# Substitutions in a nanobody against a cold-shock protein

The target is a cold-shock protein from Phascolarctobacterium.

Target sequence: MVIVGKVKWFDPNRGFGFIEHGGKGKDVFVHFSAIQNITGYRALHDGQHVCYQIVRGKNGPMAINVTPLSFIRA

Starting nanobody, numbered sequentially along the chain: EVQLLESGGGLVQPGGSLRLSCAASGRSFRIYPMAWFRQAPGKERELVSEIIIDGTTNYADSVKGRFTISRDNSKNTLYLQMNSLKPEDTAVYYCNAIAIVNNVVRQYWGQGTLVTVSS

The two are predicted to dock like this:
Amino acid sequence: MVIVGKVKWFDPNRGFGFIEHGGKGKDVFVHFSAIQNITGYRALHDGQHVCYQIVRGKNGPMAINVTPLSFIRA
Amino acid sequence: EVQLLESGGGLVQPGGSLRLSCAASGRSFRIYPMAWFRQAPGKERELVSEIIIDGTTNYADSVKGRFTISRDNSKNTLYLQMNSLKPEDTAVYYCNAIAIVNNVVRQYWGQGTLVTVSS
Repeated sequence: MVIVGKVKWFDPNRGFGFIEHGGKGKDVFVHFSAIQNITGYRALHDGQHVCYQIVRGKNGPMAINVTPLSFIRA
Repeated sequence: EVQLLESGGGLVQPGGSLRLSCAASGRSFRIYPMAWFRQAPGKERELVSEIIIDGTTNYADSVKGRFTISRDNSKNTLYLQMNSLKPEDTAVYYCNAIAIVNNVVRQYWGQGTLVTVSS
């Protein structure tokens, strides 16, 4: 199931961050390798809207198939 | 499936104005961010302006203060008001949308509409 969320923070040097889960659960971990590169850029920035799916990882919910919903990096 | 149809391009003199439209049509879909891109001859396609799901608008520096993006959700139509046009604005302008169709995220492009700014 595809979900829309907002990036809480993403550290481009470490290659990971978290997506806000709307206050109903834990924030969702996102690794840079899960980012779909349809816009030619495989990083996220704070406050960016994304589409994603949730899977259960060892340390909690993880995002897969993450698609940025903005083309401007700022 | 979603279809995007641009209109409103044409030939104008420097300092003139044009309003581009992009009508989205198709079966049930959720409208997410929409954007205008342009591609001048011999150049890479570049983002002109976007409107994202919370209504926030963003613009390339080269068009700020001259172009205004807007959307009419009741008509599924995206607009670009272009004022104070310059020869460097000459390009094919493309509409883009990211939508969820049958639980799949897809990017859609229109055919483009030509804008020529020349004296």

All structures and binding effects here are computational predictions, not measurements.

## 1. Ile52→Arg and Asn103→Arg

The nanobody's Ile52, in CDR2, rests against target Ser70, while its Asn103, in CDR3, hydrogen-bonds to the backbone of target Val2. Changing both to arginine is predicted to impair binding. No reliable pose emerges. Long, charged side chains may fit these spots poorly, but either could be responsible.

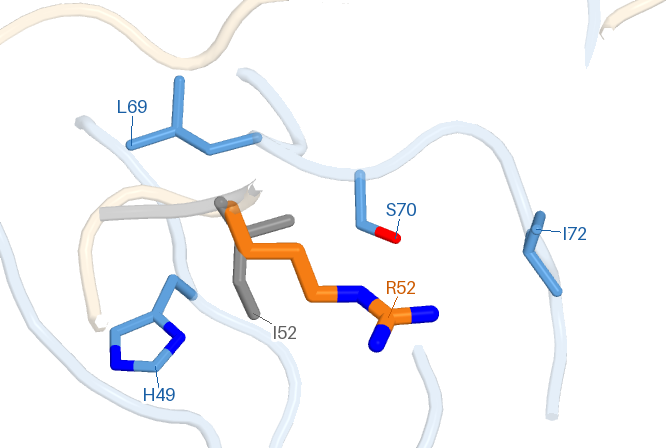
Ile52→Arg overlaid on the earlier pose near target His49, Leu69, Ser70 and Ile72, with the old side chain gray, the new one orange and target residues blue. The close-ups each come from a single predicted structure, whose polar contacts are dashed; only those that persist from model to model count as bonds in the text.

## 2. Ile53→Gly and Gln107→Ala

Ile53 in CDR2 contacts target His49, and Gln107 in CDR3 grazes target Ile38 and Phe71. Predicted binding is impaired when both are trimmed. The mutant's placement is uncertain, though glycine plausibly sacrifices packing and loosens the loop.

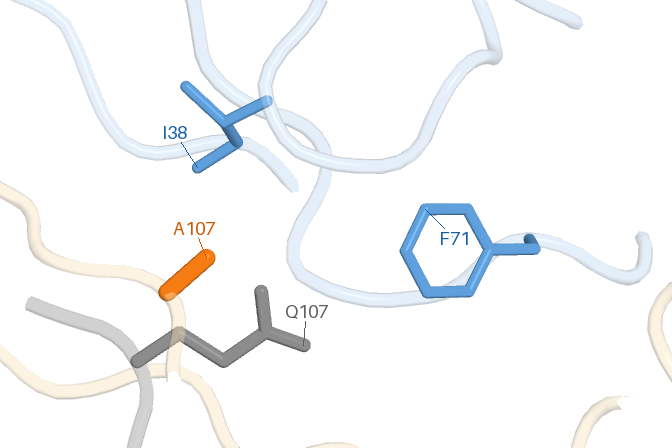
Gln107→Ala beside target Ile38 and Phe71.

## 3. Tyr32→Phe and Pro33→Arg

Both original CDR1 residues lie against target Leu69, and Tyr32 also reaches target Val4. This pair is predicted to impair binding severely, leaving no dependable pose. Arginine's bulk and charge beside a leucine are a likely problem, although the lost tyrosine hydroxyl may also matter.

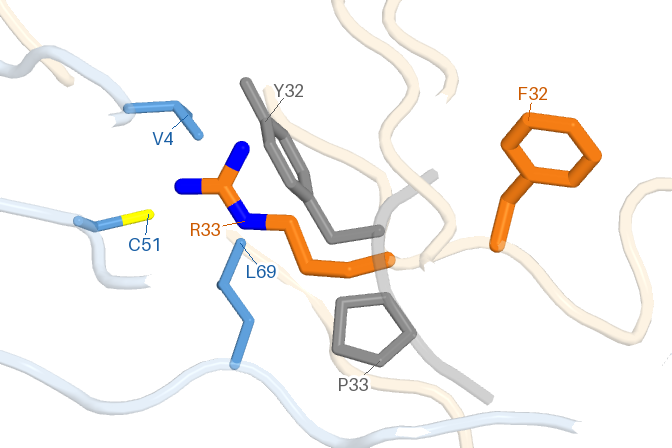
Tyr32→Phe and Pro33→Arg with target Val4, Cys51 and Leu69.

## 4. Pro33→Met and Glu50→Lys

Binder Pro33 touches target Leu69. Glu50, in CDR2, lies against target Ser70 and Ile72 and hydrogen-bonds to that serine and the backbone of target Phe71. The prediction is a large impairment of binding. The new contacts are unresolved, but lysine cannot accept hydrogen bonds as glutamate does, which may contribute.

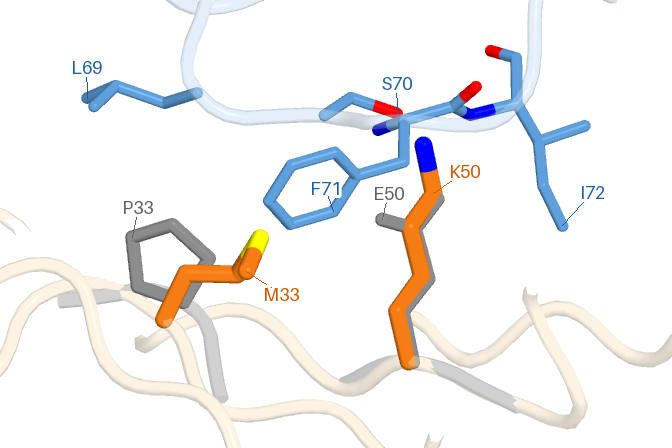
Glu50→Lys and Pro33→Met overlaid on the earlier pose, along target Leu69 to Ile72.

## 5. Pro33→Ala

Here only the CDR1 proline resting on target Leu69 changes. In the starting design, alanine is predicted to impair binding. No clear pose shows why; perhaps the loop, with its present neighbours, benefits from proline's rigidity.

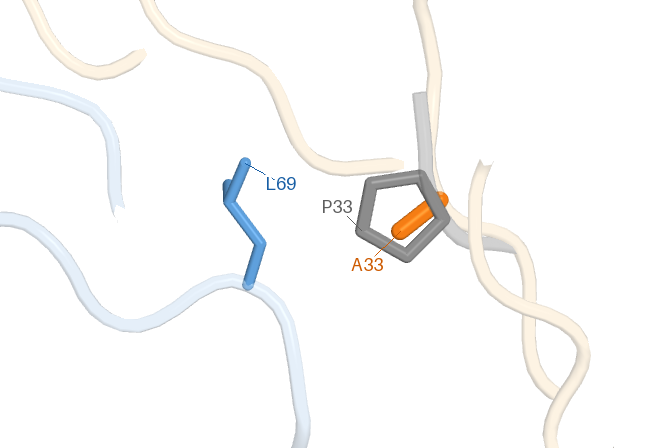
Pro33→Ala overlaid on the earlier pose, beside target Leu69.

## 6. Tyr32→Asn and Pro33→Asp

This mutant replaces the CDR1 pair that covers target Val4 and Leu69. Modelled binding is heavily impaired, and the nanobody finds no settled position. Burying an amide and a carboxylate against hydrocarbon probably strips away their water without offering replacement partners.

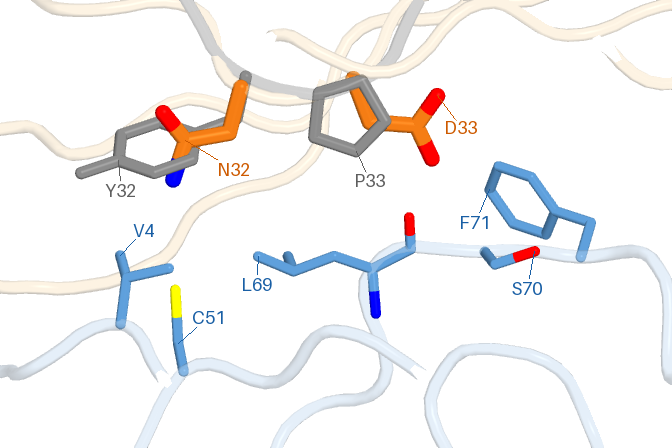
Tyr32→Asn and Pro33→Asp overlaid on the earlier pose, near target Val4, Cys51 and Leu69.

## 7. Ile53→Pro

Proline replaces the CDR2 isoleucine that leans on target His49. The substitution is predicted to impair binding, so the starting sequence remains the working design. The bound geometry is unclear, but proline may strain the backbone while providing less packing surface.

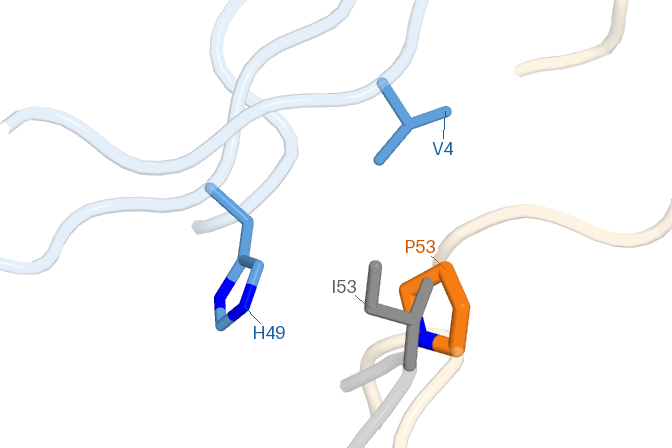
Ile53→Pro with target Val4 and His49.

## 8. Tyr32→Leu and Gln107→Asn

Binder Tyr32 sits on target Val4 and Leu69, while binder Gln107 skims target Ile38 and Phe71. Together these substitutions are predicted to improve binding, and the mutant becomes the working design.

Leu32 keeps the contact with target Leu69 but not Val4, Asn107 only brushes target Ile38, and binder Asn103 now nestles against target Val2. A compact aliphatic side chain may suit this hydrophobic patch better than tyrosine, though neither substitution is tested alone.

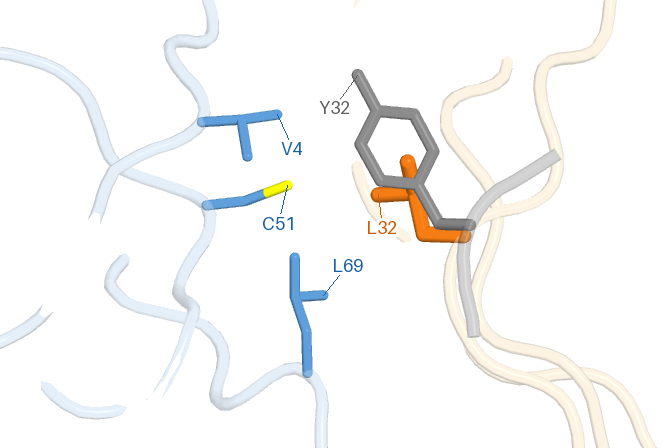
Tyr32→Leu among target Val4, Cys51 and Leu69.

## 9. Ile100→Pro and Asn102→Ser

In CDR3, Ile100 contacts target Val2 and Cys51, whereas Asn102 has no consistent target partner. Changing both is predicted to impair binding sharply. With no trustworthy pose, one guess is that proline, lacking a backbone NH, distorts the loop.

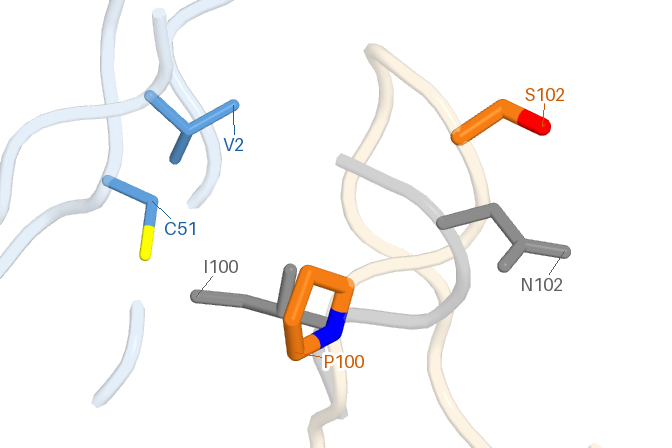
Ile100→Pro and Asn102→Ser with target Val2 and Cys51.

## 10. Leu32→Ile and Ile98→Gln

Binder Leu32 touches target Leu69, and Ile98 in CDR3 spans target Leu69 and Phe71. Computed binding is greatly impaired, and the complex is poorly defined. Glutamine's polar amide probably sits badly between hydrophobic residues, and isoleucine's branching near the backbone could also disturb CDR1.

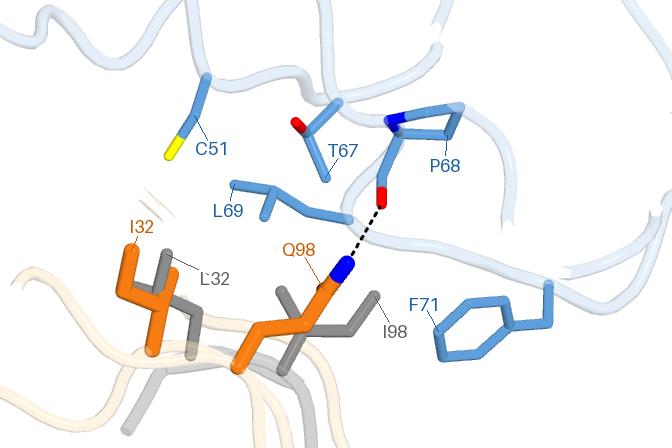
Ile98→Gln and Leu32→Ile near target Cys51, Leu69 and Phe71.

## 11. Ile98→Val and Val105→Asp

Within CDR3, Ile98 meets target Leu69 and Phe71, and Val105 fits against target Val2, Cys51 and Thr67. This mutant is predicted to impair binding badly. Its contacts cannot be assigned, but placing a charge in largely nonpolar surroundings is a likely cost, perhaps compounded by shortening residue 98.

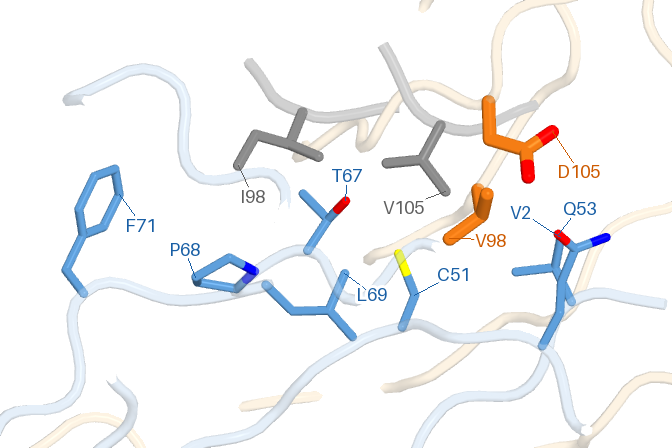
Val105→Asp and Ile98→Val near target Val2, Cys51, Thr67, Leu69 and Phe71.

## 12. Pro33→Met and Asn107→His

In the working design, Pro33 touches target Leu69 and Phe71, and Asn107 just reaches target Ile38. Predicted binding is essentially unchanged, so neither substitution is kept.

Met33 retains proline's partners, and His107 settles onto target Ile38. Binder Leu32 and Ile53 gain contacts with target Cys51 and Val4, respectively, while binder Ala35 and Asn96 lose target Phe71. Binder Glu50 trades its hydrogen bond to target Ser70 for one to the backbone of target Ile72. The gains and losses may simply cancel.

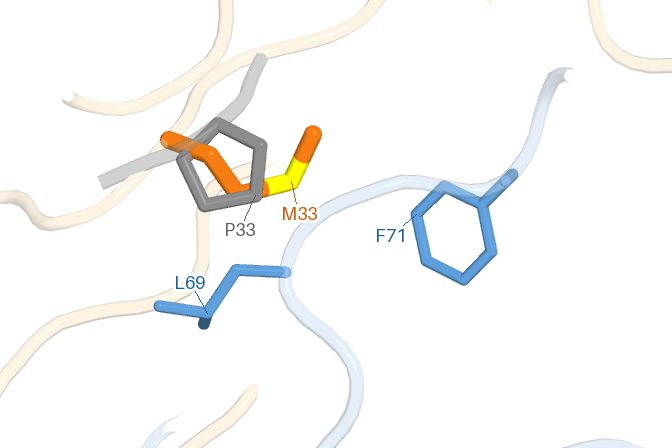
Pro33→Met beside target Leu69 and Phe71.

## 13. Pro33→Ala

Alanine again replaces the CDR1 proline, which now contacts target Leu69 and Phe71 in a binder carrying Leu32 and Asn107. This time it is predicted to improve binding greatly, and it joins the working design.

Ala33 touches only target Leu69. Binder Leu32 gains target Cys51, binder Ile52 gains target His49, and binder Glu50 hydrogen-bonds to the target's Ile72 backbone instead of its Ser70. Binder Ala35 and Phe37 let go of target Phe71.

The contrast with mutant 5 shows that context matters. Possibly a small residue 33 lets CDR1 settle closer only once the neighbouring tyrosine is gone. Mutant 12 makes similar shifts without benefit, so contacts alone do not explain the gain.

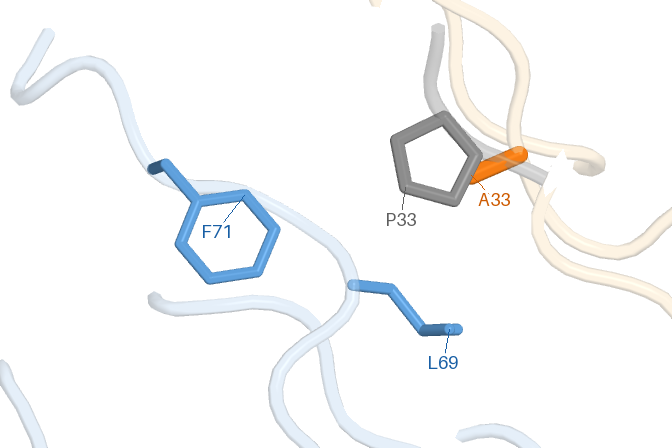
Pro33→Ala with target Leu69 and Phe71.

## 14. Thr56→Ser and Tyr59→Leu

In CDR2, Thr56 now rests on target His49, and Tyr59 has only a glancing contact with target Ile72. Modelled binding stays about level, and the working design stands. Ser56 merely brushes the histidine, while Leu59 stays as marginal as the tyrosine, suggesting that these positions contribute little.

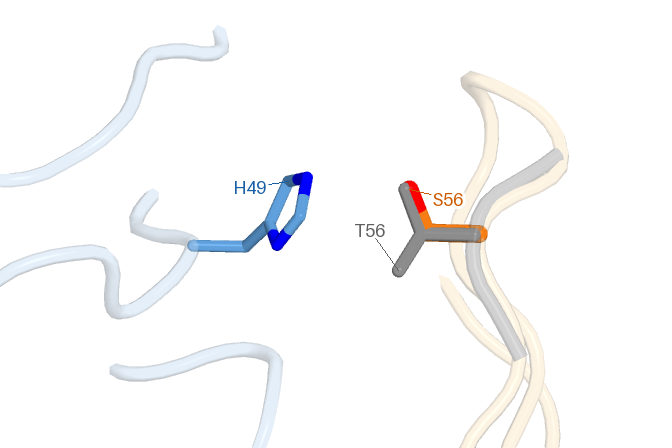
Thr56→Ser next to target His49.

## 15. Ala33→Tyr and Glu50→Leu

Binder Ala33 contacts target Leu69. Binder Glu50 runs along target Ser70, Phe71 and Ile72, hydrogen-bonding to the backbone at Phe71 and Ile72. A major impairment of binding is predicted, with no convincing pose. Leucine's side chain cannot form those bonds, and tyrosine may crowd CDR1; either could account for the loss.

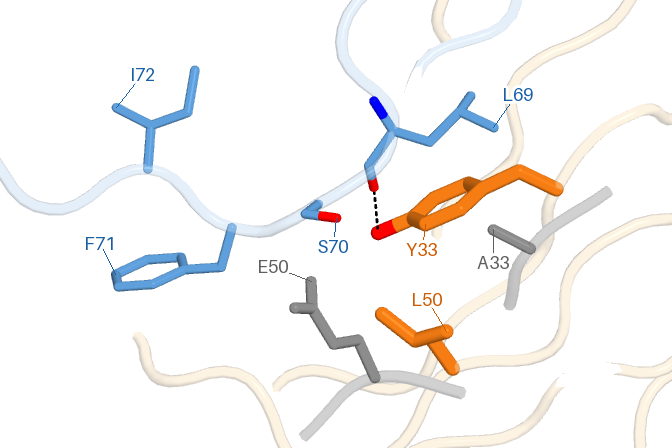
Glu50→Leu and Ala33→Tyr along target Leu69 to Ile72.

## 16. Asn58→Gly and Ile100→Val

Asn58 in CDR2 lies against target Ile72, and Ile100 in CDR3 against target Val2. Shrinking both is predicted to improve binding, and both substitutions are kept.

Gly58 scarcely reaches target Ile72, while Val100 holds on to target Val2. Binder Arg30 gains a hydrogen bond to that valine's backbone, and binder Leu32 picks up target Val4. Less bulk may let the loops seat more closely, though the credit cannot be divided.

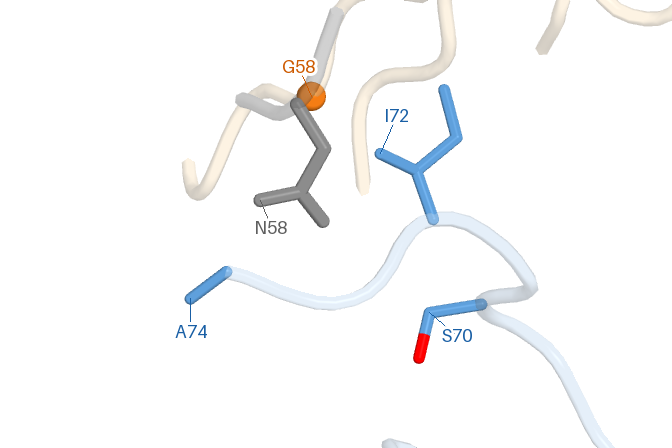
Asn58→Gly near target Ser70, Ile72 and Ala74.

## What this target wants from a binder

The best design is mutant 16, carrying Tyr32→Leu, Pro33→Ala, Asn58→Gly, Ile100→Val and Gln107→Asn. Its interface is modelled with confidence, and it is predicted to bind far better than the starting nanobody.

Final sequence: EVQLLESGGGLVQPGGSLRLSCAASGRSFRILAMAWFRQAPGKERELVSEIIIDGTTGYADSVKGRFTISRDNSKNTLYLQMNSLKPEDTAVYYCNAIAVVNNVVRNYWGQGTLVTVSS

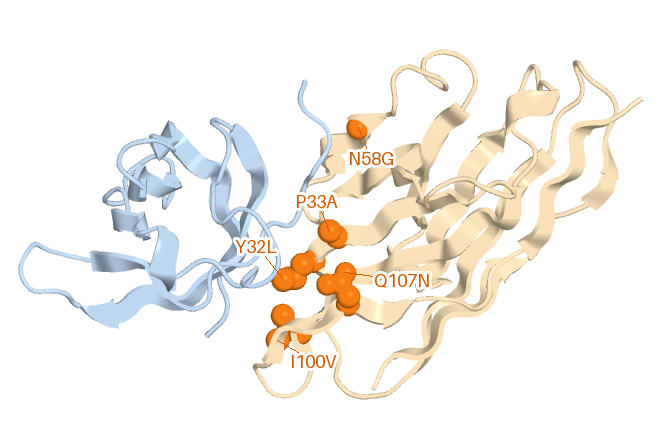
The final complex, with the target pale blue, the binder pale orange and side chains that differ from the start as orange spheres.

The predictions favor compact, nonpolar side chains over the target's hydrophobic surface. Binder Leu32, Ala33 and Ile98 gather around target Leu69, with alanine favored only once Leu32 and Asn107 are present. Binder Leu32 and Ile53 cover target Val4, binder Val100 and Val105 cover target Val2, and framework Leu47 meets target Phe71 and Ile72.

The favored design also has polar anchors: binder Glu50 bonds to the target backbone at Phe71 and Ile72, binder Arg30 to the backbone of target Val2, and binder Asp54 to target His49, which binder Ile52 also flanks.

The predictions disfavor glycine or proline at binder position 53. From paired substitutions, where blame is less certain, they also argue against replacing Glu50, adding charge at 33, 52, 103 or 105, placing an amide at 32 or 98, or using tyrosine at 33 or proline at 100.